# Fitting a minibinder to a luciferase domain-containing protein

Let's begin with a tryptophan. It sits on a strand of our target, a luciferase domain-containing protein from Alphaproteobacteria, with its broad ring close to a loop of glycines and a proline. Facing this site is a 77-residue minibinder with three helices. All the structures and effects we discuss are computed, and none has been checked by experiment.

Here is the target: MKLRNQGPVQPAPEMTDYAGALVGIIESWPGVASFTHWRLGSPGTVDGAEFHVADGELGHIHLDATGHILLNQRIAALVVQKGLGRTPSWSNTWISQPVRSSADVSHAAWLFGLAYGRLRGVSDDEVIEQLELANAQTDVRL

And here is the starting binder: SNEEKLIDLLMKAQQYVPTLYVLMETDDEKFKKFVEKLKKTLEEARKIVNPEYEEYVEFLEDILKEVIEEFKKAQAQ

Modelled complex:
Amino acid sequence: MKLRNQGPVQPAPEMTDYAGALVGIIESWPGVASFTHWRLGSPGTVDGAEFHVADGELGHIHLDATGHILLNQRIAALVVQKGLGRTPSWSNTWISQPVRSSADVSHAAWLFGLAYGRLRGVSDDEVIEQLELANAQTDVRL
Amino acid sequence: SNEEKLIDLLMKAQQYVPTLYVLMETDDEKFKKFVEKLKKTLEEARKIVNPEYEEYVEFLEDILKEVIEEFKKAQAQ
């Protein structure tokens, strides 16, 4: 018997503008499934799109175009230290990234790419090495 | 603060839900593991829950019960 599509597991809502562009990028990645992201504390209230690969969440993007990327404490701290993102007030394992420009789309996609790589088997040390390299090149590109 | 900690716990609990629905179709052993993760996370949330989030904790607990029942139905087929 197949699982019915009802209750908390529903297709992601249509997202538009820059958030929609980001959704399109992430949904193109092998193995990614998207679902409705519910508003915390408000049962049944849609608040965006949530992305999973295998047995883990990459993160989600809210209807207000705020992206949240799930990493871990060590990696999120380094992202913040390098000036590449901010943690939300309630967590030290997530990165919060507004998605309100084409540049934001590119940067958020890169951040979601870190989470995607981790869930696909890229080691934390490899992610850290990427972050260290990005910081070393800040004066050239950013 | 307890409120920030509660939000983090509930965000973790909420993310387990889609994973459970996928795993019940694909991997019984991981399903059972994630049921325990959700149970534990909700137990921790209960320790610090406040009136603002009480209904949401109940909502997630009801989902956990529903997911377990759907898993049992699938196993009976």

That tryptophan is the target's W38. The binder's first helix runs across the neighboring strands, its third lies against the loops, and its second reaches the target's D55. Each variant makes a change to the working design, our best so far, and is compared with it.

## M11G

We start in the first helix, where M11G is predicted to impair binding severely. The methionine rests against the target's W90 and W94, and with glycine the binder has no reliable placement. Removing the side chain probably costs both nonpolar contact and helix stability. We keep methionine.

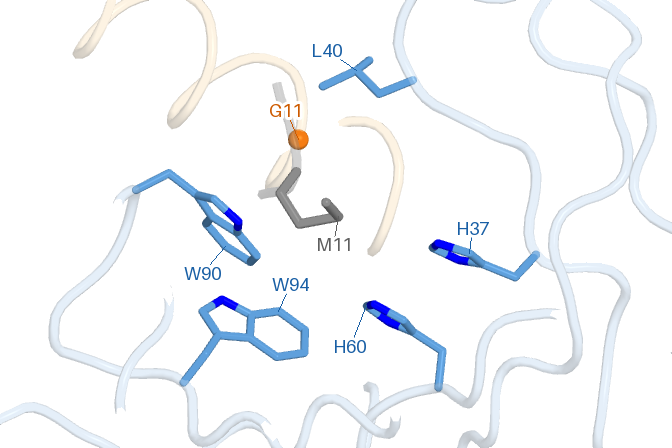
M11G near target W90 and W94, with the old side chain gray, the new one orange and target residues blue. Each close-up shows one of several predicted models, with close polar atoms joined by dashes; the description keeps to bonds found in a majority of the models.

## I63T

In the third helix, I63T is also predicted to impair binding severely. Isoleucine lies against the target's P8, while the threonine variant cannot be docked with confidence. Both side chains are branched, but threonine is smaller and carries a hydroxyl, plausibly a poor partner for a proline ring. Isoleucine stays.

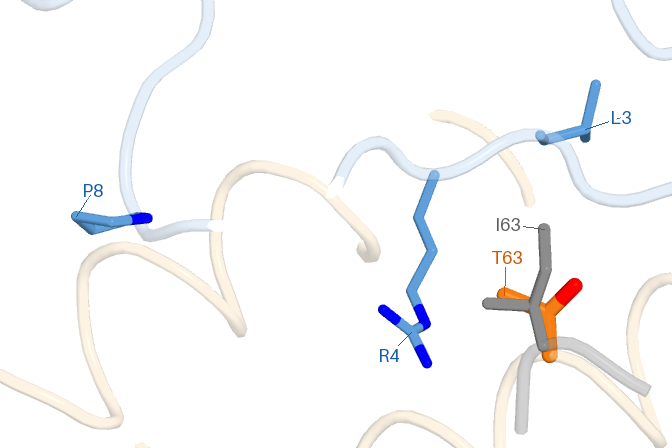
I63T with target L3, R4 and P8.

## D8Y

The change D8Y, in the first helix, is predicted to impair binding. The aspartate only grazes the target's W90, S91 and W94. We might expect an aromatic ring to suit those tryptophans, yet the variant's position on the target is uncertain, leaving no contacts to explain the result. We set it aside.

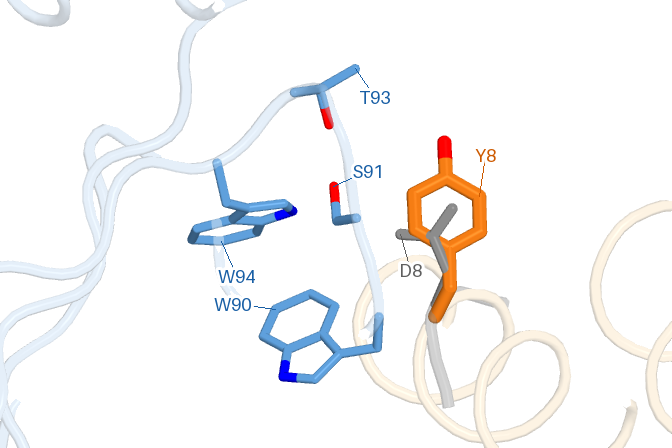
D8Y with target W90, S91, T93 and W94.

## P18N

Further along that helix, P18N is predicted to impair binding. Proline sits against the target's F35 and H52, and asparagine yields no dependable arrangement of the complex. A short polar side chain may give up that ring contact without reaching a new partner. The working design is unchanged.

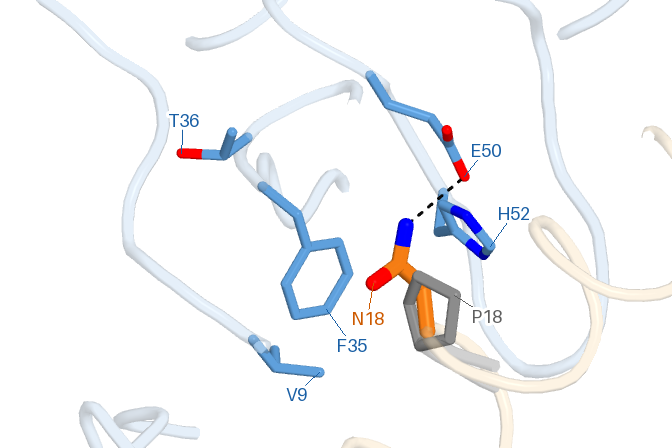
P18N with target F35, E50 and H52.

## P18K

At the same position, P18K is predicted to improve binding greatly. Lysine keeps proline's contacts with the target's F35 and H52 and extends to V9, W38 and E50. It also forms a salt bridge with E50 and a hydrogen bond to the backbone of T36. The likely attraction is its two-part chemistry: a long hydrocarbon stem for the rings and a positive tip for the acid.

Elsewhere, the binder's Q14 and V17 settle against target W38 and its Q15 hydrogen-bonds to target E57, while its E4 and I7 leave target W90. This becomes our working design.

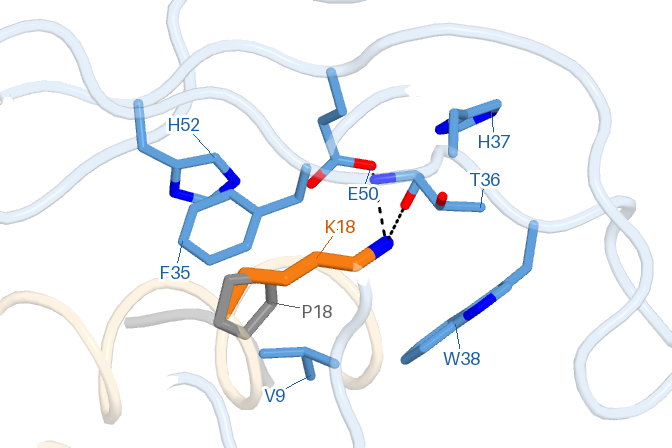
P18K with target V9, F35, T36, W38, E50 and H52.

## T19Y

Next door, T19Y is predicted to impair binding. Threonine hydrogen-bonds to the target's H52 and touches D55. Tyrosine stays against D55 and bonds to its backbone, but gives up the bond to H52. Despite new contacts elsewhere, the binder's Y21 and M24 lose target N5, suggesting that the larger ring disturbs how the helix sits. We keep threonine.

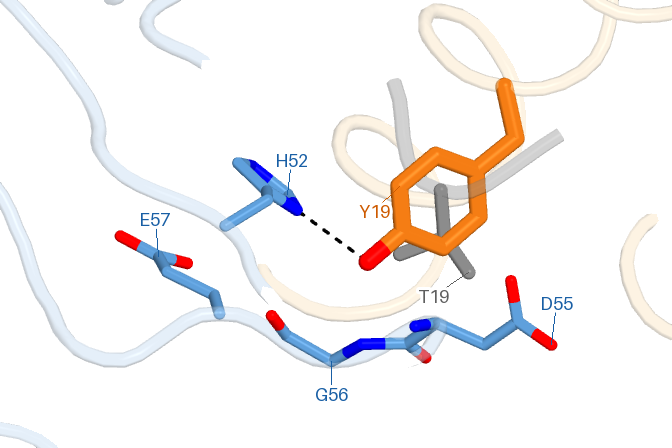
T19Y with target H52, D55, G56 and E57.

## F59L

Back in the third helix, F59L is predicted to impair binding sharply. Phenylalanine fits against the target's W38, P43 and G44, whereas leucine merely brushes G7 and P8. The whole binder shifts, making some new contacts but pulling its M11 off target W90 and W94. Being hydrophobic is apparently not enough here, and phenylalanine stays.

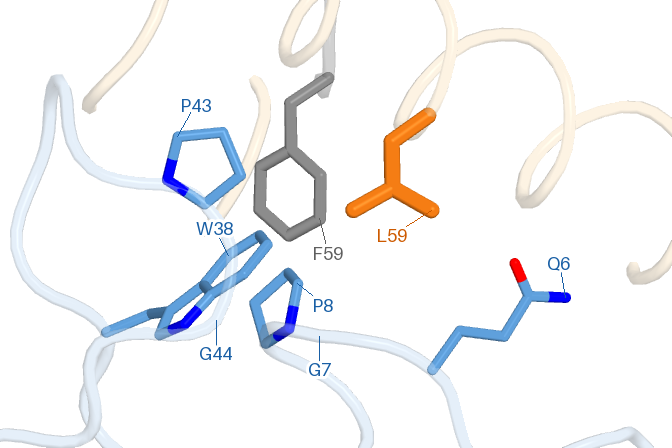
F59L with target G7, P8, W38, P43 and G44.

## E55P

For E55P, also in the third helix, predicted binding is essentially unchanged. Glutamate leans on the target's P43, and proline hardly reaches it. Other contacts come and go, so this one seems dispensable, and even proline is tolerated. With no clear gain, we retain glutamate.

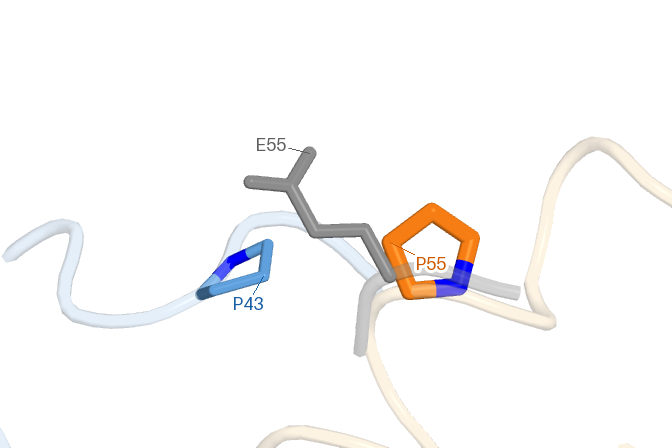
E55P beside target P43.

## F59E

F59E is predicted to impair binding heavily. Of phenylalanine's partners on the target, glutamate keeps P43 but loses W38 and G44, and the binder's E55 slips off P43. A carboxylate is probably a poor substitute for a flat ring on this uncharged surface. We discard the variant.

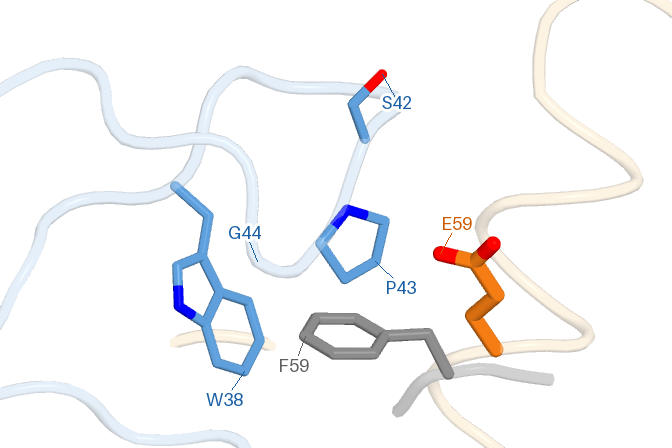
F59E with target W38, S42, P43 and G44.

## F59R

With the opposite charge, F59R is likewise predicted to impair binding heavily. Arginine loses the target's W38 and P43 and only skims P8 and G44. The binder's M11 also parts from target W90 and W94. Length and a flat charged tip do not seem to replace an aromatic ring, so phenylalanine remains.

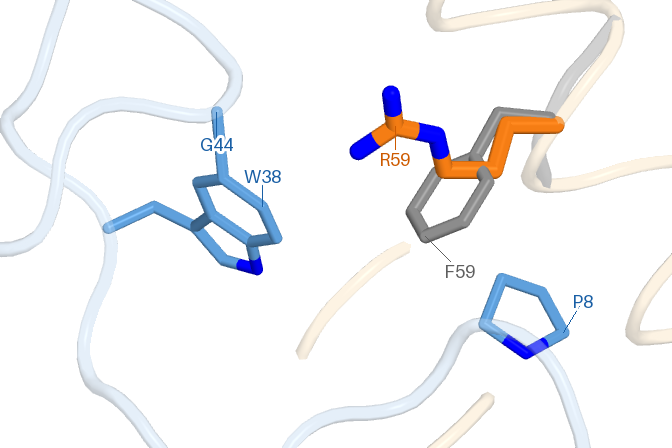
F59R with target P8, W38 and G44, the old binder superimposed on the new pose.

## Q14S

In the first helix, Q14S is predicted to improve binding. Glutamine presses against the target's W38, while serine only lightly touches W38 and L40. Notice that the better variant makes less contact at this position. A smaller side chain may ease crowding beside the tryptophan, though the contacts alone do not explain the gain. Serine joins K18 in the working design.

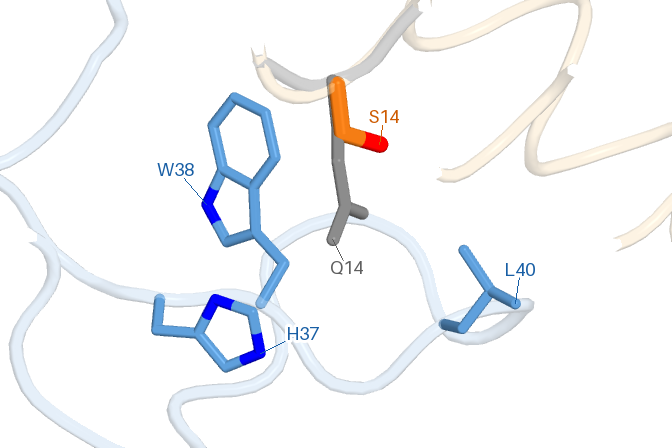
Q14S with target H37, W38 and L40.

## L10K

A turn away, L10K is predicted to impair binding substantially. Leucine is now only in glancing contact with the target's L40. Lysine lies against it more fully, but the binder's V17 loses target W38. Perhaps a charge is unwelcome beside the nonpolar L40, or leucine helps hold the binder's fold together. We keep leucine.

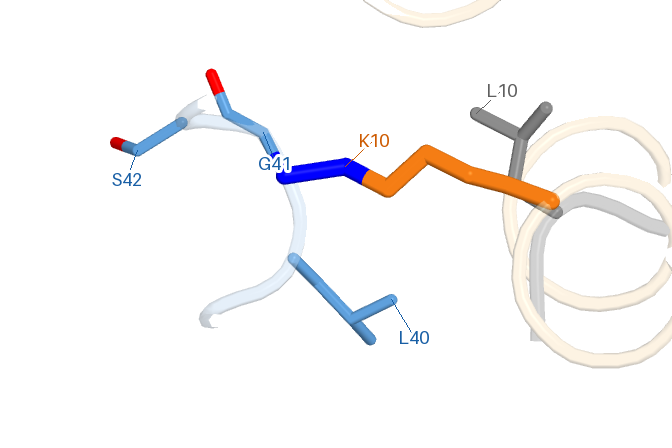
L10K with target L40, G41 and S42.

## E66A

The third-helix change E66A leaves predicted binding about where it was. Glutamate and alanine both touch the target's P8, which suggests that the part of the side chain nearest the backbone suffices and the charge adds little. The working design keeps glutamate.

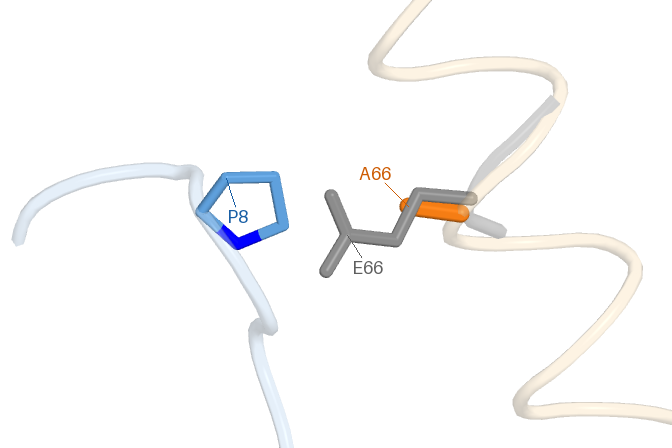
E66A beside target P8.

## F34L

In the second helix, F34L makes no appreciable difference to predicted binding. Phenylalanine touches the target's D55, and leucine has no lasting contact with the target. The binder's K30 now lies against D55 and its E70 against target N5, which may compensate. We do not carry the change forward.

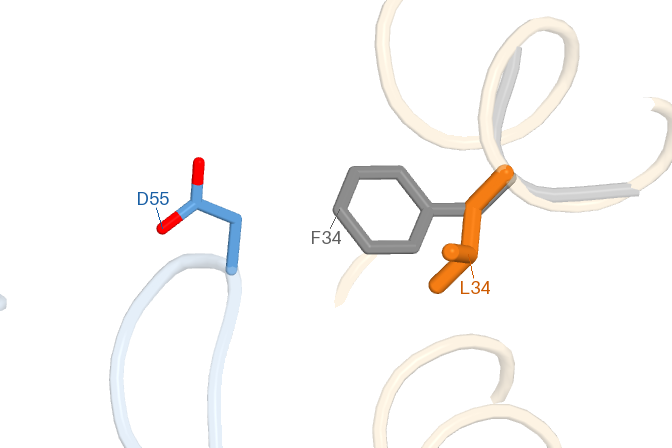
F34L beside target D55.

## F59S

F59S is predicted to impair binding by a wide margin. Where phenylalanine spans the target's W38, P43 and G44, serine scarcely reaches P43. The first helix loosens too, with binder K18, Y21 and E25 losing target V9, Q6 and L3, respectively. Like the other replacements here, serine lacks the ring that seems to steady the interface. Phenylalanine stays.

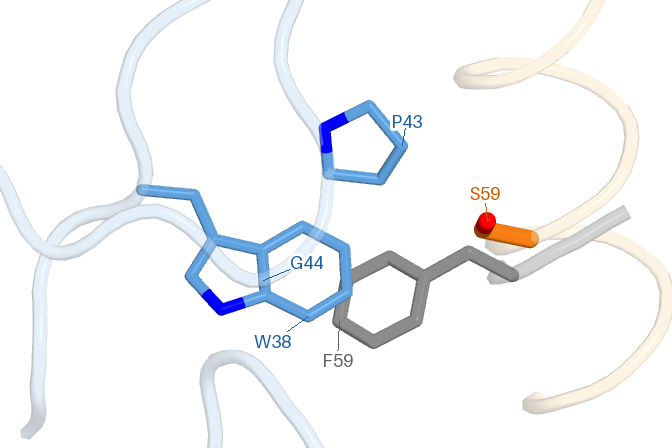
F59S with target W38, P43 and G44.

## T19Y

On the working design that now carries S14, T19Y is predicted to impair binding severely. Tyrosine touches the target's A54 and D55, but threonine's hydrogen bond to H52 is gone. The binder's L23 also leaves target D55, and its K30 loses the salt bridge to that residue. Both tyrosine variants sacrifice the H52 bond, a plausible shared cause, so we retain threonine.

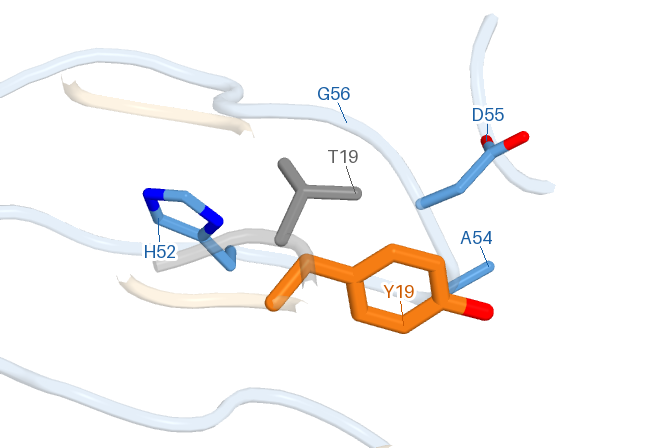
T19Y with target H52, A54, D55 and G56.

## S14I

For S14I, the change is predicted to impair binding markedly. Isoleucine turns serine's light touch on the target's W38 into firm contact, but binder M11 loses target W90 and W94, and binder Q15 loses target E57. Branched bulk may prop the helix out of place, which would fit serine's advantage over glutamine. We keep serine.

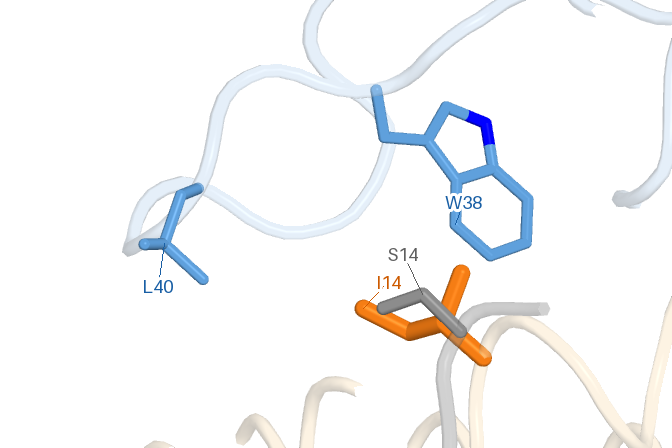
S14I with target W38 and L40.

## Y56M

In the third helix, Y56M has little effect on predicted binding. Tyrosine covers the target's W38 and the loop from L40 to P43. Methionine keeps only W38 and P43, while binder L10 takes over from binder M11 against target L40. Those retained nonpolar contacts may be enough. Tyrosine stays in the working design.

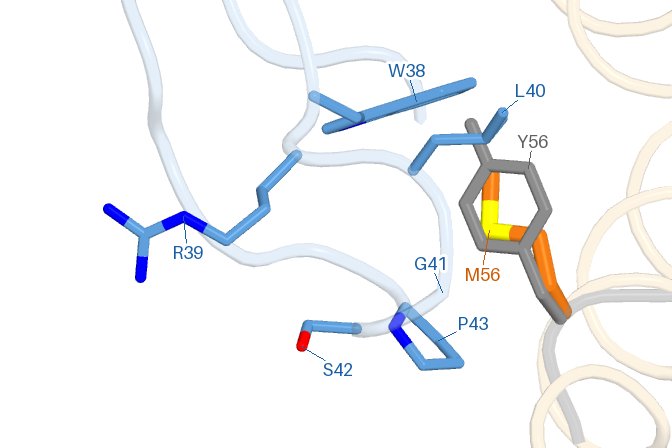
Y56M with target W38, L40, G41, S42 and P43.

## P18K+Q14S

Our best design overall carries P18K+Q14S. It is predicted to bind far better than the starting design, and its interface is modelled with confidence.

Here is its sequence: SNEEKLIDLLMKASQYVKTLYVLMETDDEKFKKFVEKLKKTLEEARKIVNPEYEEYVEFLEDILKEVIEEFKKAQAQ

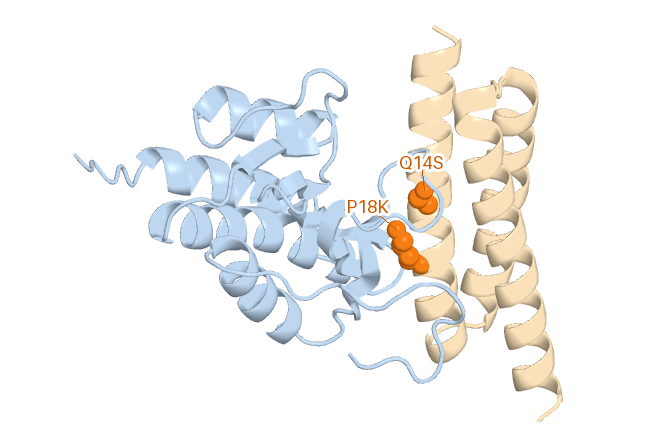
The whole final complex, with the target pale blue, the binder pale orange and the side chains changed by P18K+Q14S as orange spheres.

## What this target wants

Let's return to the target's W38, now surrounded by the binder's V17, K18, Y56, F59, L60 and I63. The predictions favor lysine at binder position 18, long enough to lie along the target's aromatic rings and pair with its E50. They favor phenylalanine at 59, against target W38, P43 and G44, and a small side chain at 14, where serine does best of those tried.

Around that center, they favor nonpolar side chains on the binder: methionine at 11 for target W90 and W94, isoleucine at 63 for target P8, and leucine at 10 near target L40. At 19, they favor a compact hydrogen-bonding residue, threonine, for target H52. Binder positions 34, 55, 56 and 66 each tolerate the one replacement tried.

On the binder, the predictions argue against giving up the ring at 59, adding bulk at 14 or 19, and putting tyrosine at 8, lysine at 10, glycine at 11, asparagine at 18 or threonine at 63. They favor side chains that suit their own patch of the target while leaving the rest of the interface seated.